How does a small helical protein grip a stretch of β-strands, where greasy side chains lie beside charged ones and backbone groups need hydrogen-bond partners? That is the problem posed by our target, the bacterial large ribosomal subunit protein bL21.

Target sequence: MYAVVETGGKQYRVAPGQKVRVDRLEGELGSEVTLDHVLVVVDDNHNLTAGNPTVAGAVVSARIVEQHRERKVLVFKYAKRKRRRVKTGSRHYYTTLHIGEIRN

Starting minibinder, 88 residues: GYKKDKYQDFNIWHDVAQEAKENFYKKAGSEKKGKIIVKNFRKFDVKFNAIAEEEEEEEEEEDQKEETKELRKLLIKIVNAIKKFVSQ

A model of the two together, with the target as the first chain:
């Protein structure tokens, strides 16, 4: 059983018991979040339910297990032309979710 | 320019489609049903490959979301058609 959810403009395949890294969500470590933008649910019998755009009444419960700033030190971005490049660490915030239950 | 996120969405739907195809094929039980399944999922493969091979030269985000939406709709049609023909 799994679902495809949309959060932060990106889509993720999630299944119960999985950890999924997503773009940052608000919340404290250990808090529960509900993903209510469920595009597709595929159950254990391979029945696919799709929304328009979301599956009405479908939600995915998850728990925040990590709020992390990914350190990126190599992103220069290419606006080059002998222009001064400040070498900076680019930071990308992400949230790791432990997926609980998919409700349809 | 920034087309990485576009291909991420397409890859998800490709994976969903391949998994659905494999599961229907495993449960098919006959060569006739297996051929029906493969034939229907070929429609998805053709559309996916056409979109993936199209060079993104000046494509807007809204066009990309529309293409992803069309792939999702096609997958749903295929799944529903197969359910009618090969299961109960």
């Amino acid at each position: 059983m799994y679902a495809v959810v949309e959060t932060g403009g990106k889509q993720y395949r999630v299944a119960p018991g999985q950890k999924v890294r997503v773009d940052r969500l608000e919340g404290e470590l250990g808090s529960e979040v509900t993903l209510d933008h469920v595009l597709v649910v595929v159950d254990d019998n391979h029945n696919l339910t799709a929304g328009n755009p979301t599956v009405a009444g479908a939600v995915v419960s998850a728990r925040i297990v990590e709020q992390h700033r990914e350190r990126k030190v190599l992103v220069f971005k290419y606006a080059k032309r002998k222009r001064r490049r400040v070498k900076t660490g680019s930071r990308h915030y992400y949230t790791t979710l432990h997926i609980g239950e998919i409700r349809n | 320019g920034y087309k990485k996120d576009k291909y991420q969405d397409f890859n998800i739907w490709h994976d969903v489609a391949q998994e659905a195809k494999e599961n229907f094929y495993k449960k098919a039980g006959s060569e006739k049903k297996g051929k029906i399944i493969v034939k229907n999922f070929r429609k998805f493969d053709v559309k996916f490959n056409a979109i993936a091979e199209e060079e993104e030269e000046e494509e807007e985000e809204e066009d990309q979301k529309e293409e992803t939406k069309e792939l999702r709709k096609l997958l749903i049609k295929i799944v529903n058609a197969i359910k009618k023909f090969v299961s109960q």

Every structure and outcome here is computed, and none has been tested experimentally. Each round alters the baseline, the best design so far. Residues belong to the binder unless marked as the target's.

Round 1 puts glutamine in place of Arg72, alanine in place of Val79 and arginine in place of Lys83, all in helix 3. The starting design has no reliable placement on the target, so its contacts are unknown. For this variant, predicted affinity relative to the baseline falls. It too lacks a dependable placement, leaving the loss unexplained.

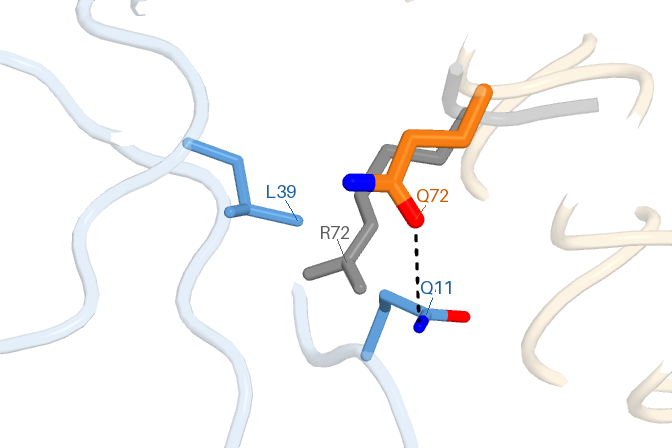
Glutamine in place of Arg72 near target Gln11 and Leu39, with the old binder overlaid on the new pose (old side chain gray, new orange, target residues blue). Only one of the repeated predictions is pictured each time, with dashes for its possible hydrogen bonds; the discussion ignores those that don't recur across predictions.

Round 2 tries tyrosine in place of Ile12 and leucine in place of Lys27, in helix 1. With these swaps introduced, computed affinity drops, and no trustworthy interface emerges.

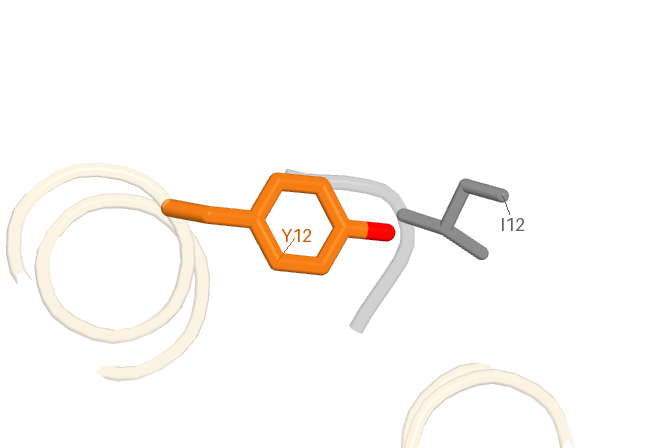
Tyrosine in place of Ile12, overlaid, with no target residue close enough to draw.

Round 3 puts aspartate in place of Gln8, glycine in place of Asp9 and arginine in place of Lys27, all in helix 1. With these present, modelled binding is about the same as for the baseline. The docking remains uncertain, and the swaps are not kept.

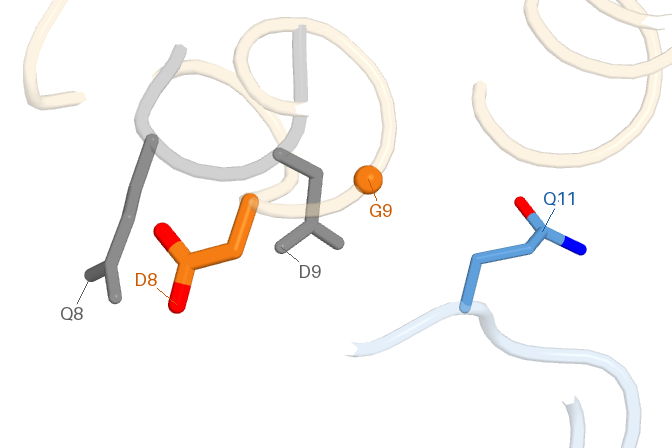
Aspartate and glycine in place of Gln8 and Asp9, overlaid near target Gln11.

Round 4 brings arginine in place of Glu19 and phenylalanine in place of Asn23, reversing a charge and adding a ring on helix 1. For this pair, expected affinity falls, with no reliable contacts to explain why.

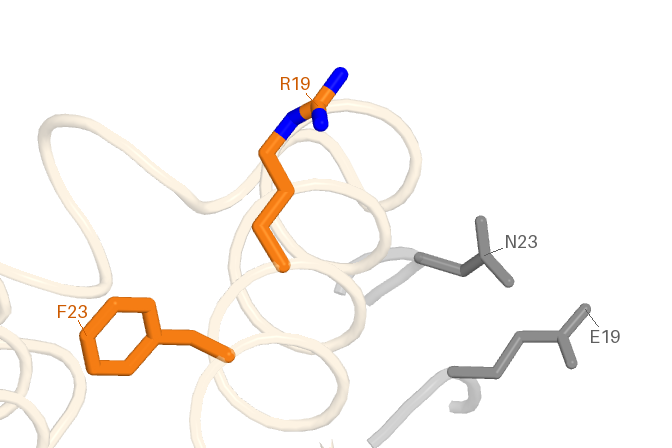
Arginine and phenylalanine in place of Glu19 and Asn23, overlaid, with no target residue in range.

Round 5 sets tyrosine in place of Gln8 and valine in place of Trp13, adding one aromatic side chain to helix 1 and removing another. With these introduced, predicted affinity declines, and the placement stays unresolved.

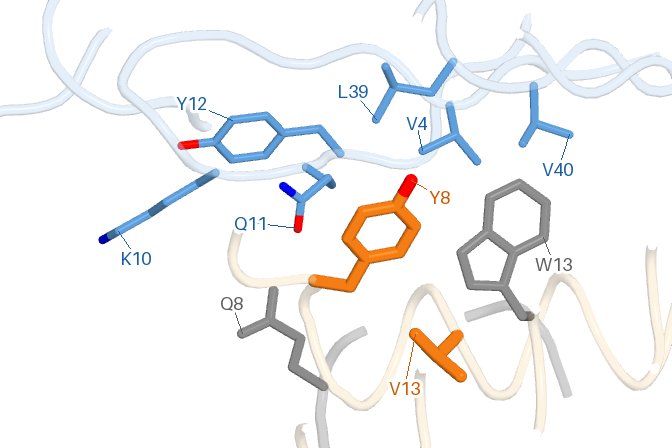
Tyrosine and valine in place of Gln8 and Trp13, near target Val4, Gln11, Tyr12 and Val40.

Round 6 makes helix 3 more polar, with glutamine in place of Leu75 and serine in place of Val79. Modelled binding is weaker than for the baseline. Lost hydrophobic packing could be responsible, but no credible pose confirms it.

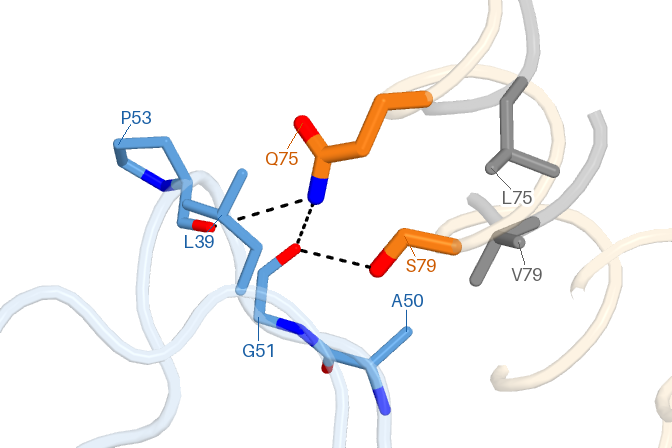
Glutamine and serine in place of Leu75 and Val79, overlaid near target Leu39, Ala50 and Pro53.

Round 7 puts asparagine in place of Asp15 in helix 1 and glutamate in place of Arg72 in helix 3. For this variant, computed affinity falls, again without a settled interface. The starting design remains the baseline.

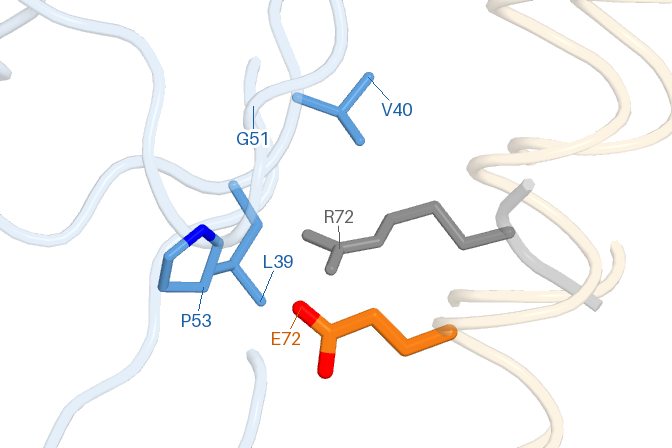
Glutamate in place of Arg72, near target Leu39, Val40 and Pro53.

Round 8 puts proline in place of Tyr2 and alanine in place of Asp5 in the opening loop, plus arginine in place of Lys69 in helix 3. With these introduced, predicted affinity rises, and all three are carried forward. The binder now has a definable pose, yet none of the new residues holds a contact with the target. The effect may be indirect, perhaps through the binder's own fold.

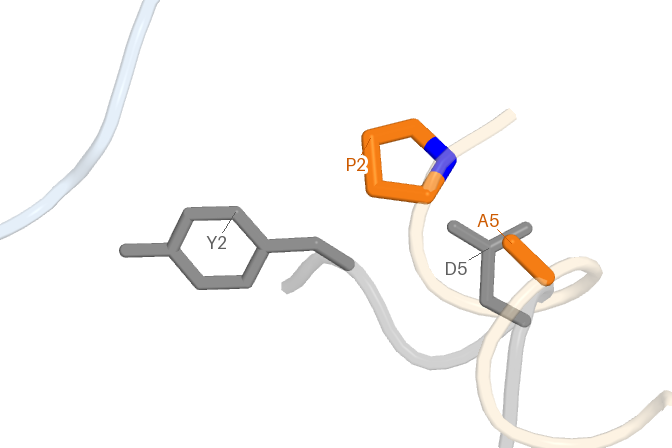
Proline and alanine in place of Tyr2 and Asp5, overlaid, with no target residue nearby.

Round 9 tries glutamine in place of Ala20 in helix 1 and arginine in place of Val46 in helix 2. Neither old residue consistently touches the target. With both swaps present, modelled binding is far weaker than for the baseline. The defined pose disappears, and this round cannot separate the two effects.

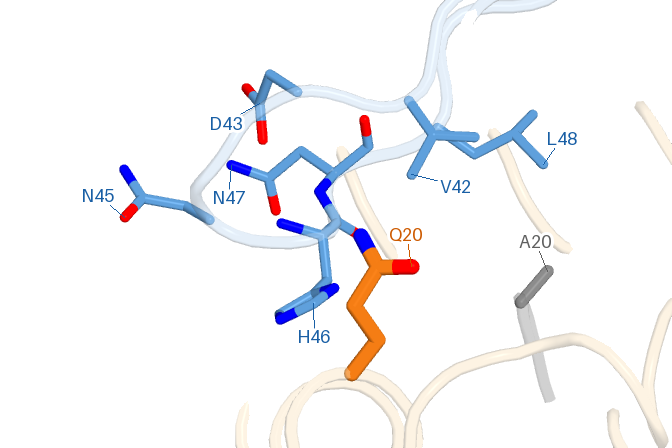
Glutamine in place of Ala20, overlaid on the earlier pose near target Val42, His46 and Leu48.

Round 10 puts valine in place of Asn23, which rests against target His46, and glutamate in place of Ile76, which covers target Ala50 from helix 3. For this variant, predicted affinity falls steeply, and the docking becomes uncertain. Burying a carboxylate against a methyl group is plausibly costly, though Val23 may also contribute.

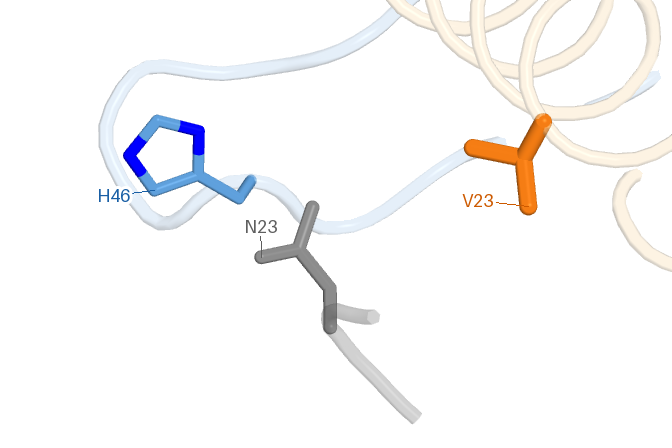
Valine in place of Asn23, overlaid on the earlier pose beside target His46.

Round 11 puts valine in place of Ile12, which contacts target Val4 and Tyr12, and histidine in place of Asn23, the neighbor of target His46. With these introduced, computed affinity rises sharply, giving a new baseline.

The pose shifts. Val12 keeps both partners, while His23 lies against target Asn45 and His46 and hydrogen-bonds to the latter. Phe24 reaches target His46, and Arg72 bonds to the backbone of target Pro53. In exchange, Trp13 loses some packing, Lys27 loses a backbone bond, and Asp9 approaches the like-charged target Glu6. A smaller side chain at 12 and a polar ring at 23 may together seat the helix better.

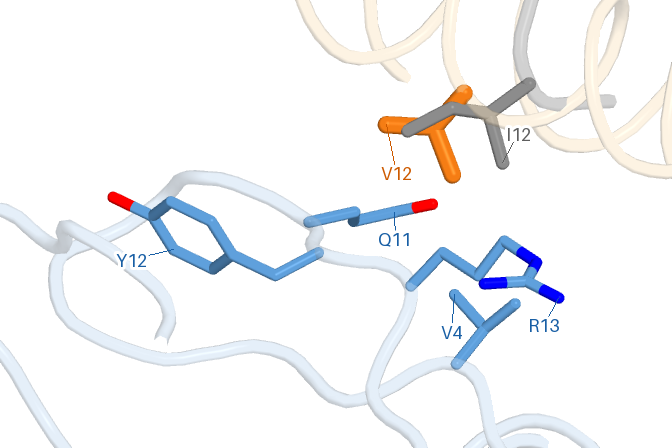
Valine in place of Ile12, among target Val4, Gln11, Tyr12 and Arg13.

Round 12 sets glycine in place of Gln8, leucine in place of Asp9 and phenylalanine in place of Trp13. Gln8 and Asp9 hydrogen-bond to the backbone of target Gln11; Trp13 also bonds to that residue and covers target Val4 and Val40. With these swaps present, expected binding is much weaker than for the baseline, and no reliable pose survives. None of the new side chains can hydrogen-bond, a likely cause, and glycine may also loosen the helix.

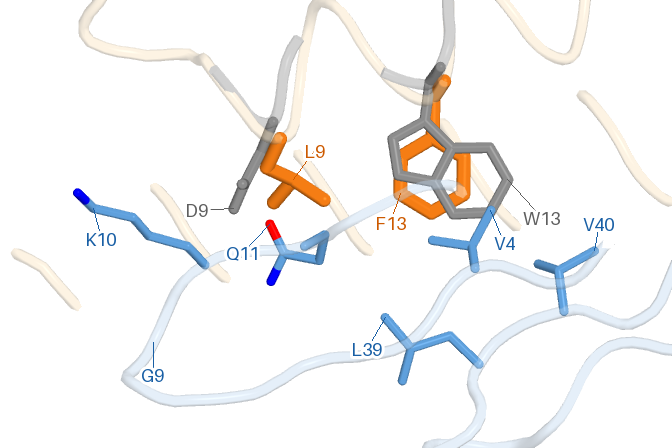
Leucine and phenylalanine in place of Asp9 and Trp13, near target Val4, Lys10, Gln11 and Val40.

Round 13 puts serine in place of Gln8, which lies along target Lys10 and Tyr12 while making its backbone bond, and leucine in place of Phe24, which touches target His46. For this pair, predicted affinity falls a long way. Ser8 only grazes target Gln11, Leu24 makes no lasting contact, and Asp9 loses its backbone bond too. Serine is probably too short to substitute for glutamine, although the missing ring may also matter.

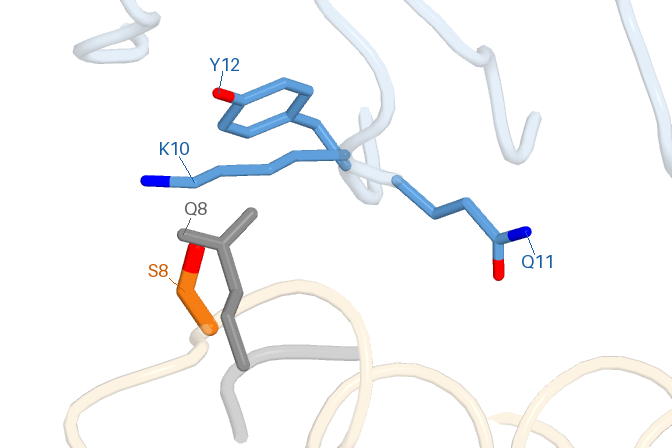
Serine in place of Gln8, beside target Lys10, Gln11 and Tyr12.

Round 14 tries leucine in place of Val12, which meets target Val4 and Tyr12, and isoleucine in place of Val16, which meets target Tyr2 one turn along. With these introduced, modelled affinity drops. Both retain their partners and Leu12 adds target Arg13, but Arg72 loses its backbone bond. The extra bulk may disturb how the binder sits, so more contact need not mean a better fit.

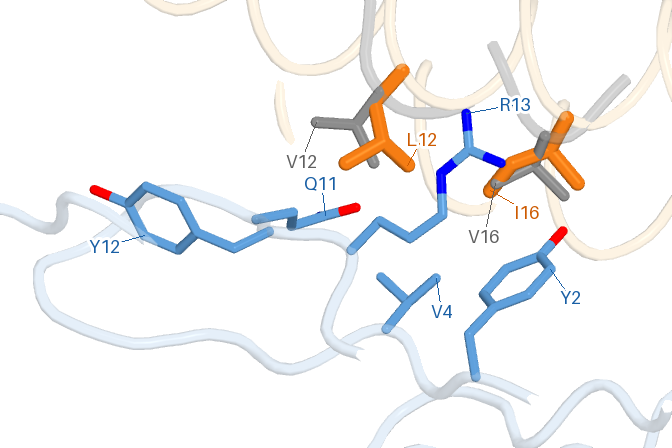
Leucine and isoleucine in place of Val12 and Val16, near target Tyr2, Val4, Tyr12 and Arg13.

Round 15 puts asparagine in place of His23, the partner of target Asn45 and His46, and serine in place of Glu60, a loop residue without a stable target contact. With both present, computed binding is weaker than for the baseline. Asn23 still hydrogen-bonds to target His46 but does not pack against target Asn45; Val12 slips off target Tyr12, and Phe24 off target His46. This suggests that histidine offers shape as well as a hydrogen bond, though the loop swap cannot be excluded.

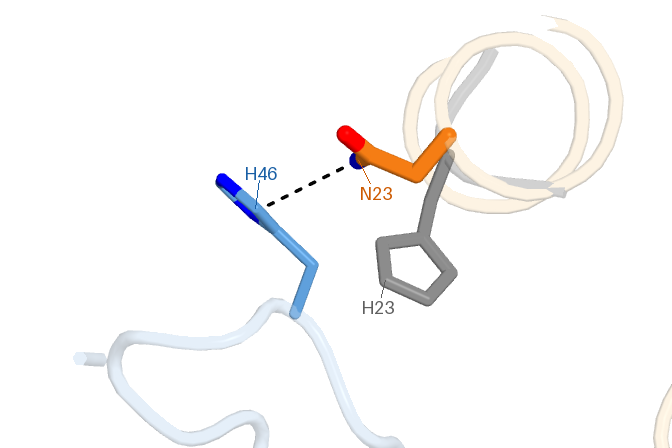
Asparagine in place of His23, overlaid beside target His46.

Round 16 puts glutamine in place of Ala20, which only brushes target His46, and leucine in place of Phe85, a helix 3 residue with no persistent target contact. For this variant, predicted affinity rises, and both swaps are kept. Gln20 bonds to the backbone of target His46 and lies against target Leu48, while Leu85 stays off the interface. Glu19 trades a salt bridge with target Arg13 for a hydrogen bond to target His46, and His23 and Phe24 each give up some packing. Glutamine's reach is the likeliest explanation, though it is not isolated. Its presence in round 9 suggests that the loss there came from Arg46 or from the different baseline.

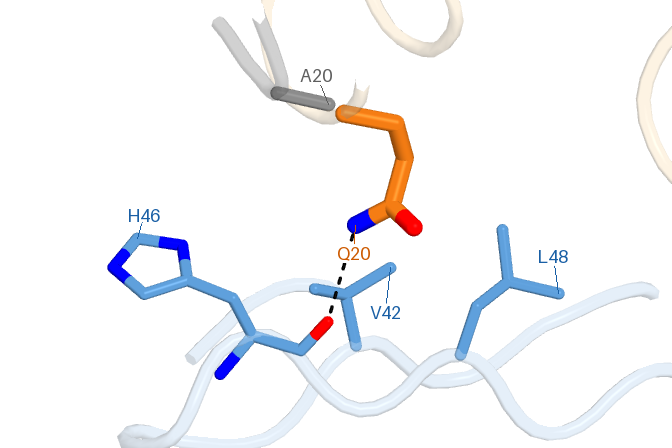
Glutamine in place of Ala20, beside target Val42, His46 and Leu48.

This design, carrying the swaps of rounds 8, 11 and 16, is the best overall. Its interface is confidently modelled, and it is predicted to bind far better than the start.

Final sequence: GPKKAKYQDFNVWHDVAQEQKEHFYKKAGSEKKGKIIVKNFRKFDVKFNAIAEEEEEEEEEEDQKEETRELRKLLIKIVNAIKKLVSQ

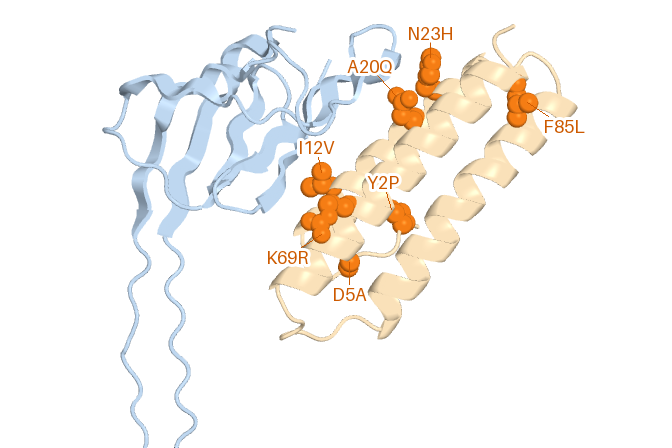
The final complex, with the target pale blue, the binder pale orange and side chains that differ from the start as orange spheres.

For this target, the predictions favor an interface carried by helix 1, with a hydrophobic middle and polar ends. At one end, Gln8 and Asp9 supply side chains that hydrogen-bond to the backbone of target Gln11. In the middle, compact valines at 12 and 16 cover target Val4, Tyr12 and Tyr2, while Trp13 spreads over target Val4, Leu39 and Val40 and bonds to target Gln11. At the other end, the long polar side chains of Glu19 and Gln20 and the ring of His23 gather around target His46. Helix 3 adds the nonpolar Ile76 against target Ala50.

Because the swaps come in groups, the cautions are inferences. The predictions disfavor shortening position 8, removing the hydrogen-bonding groups at 8, 9 and 13 together, enlarging both valines, giving up the histidine at 23, and placing a charge at 76.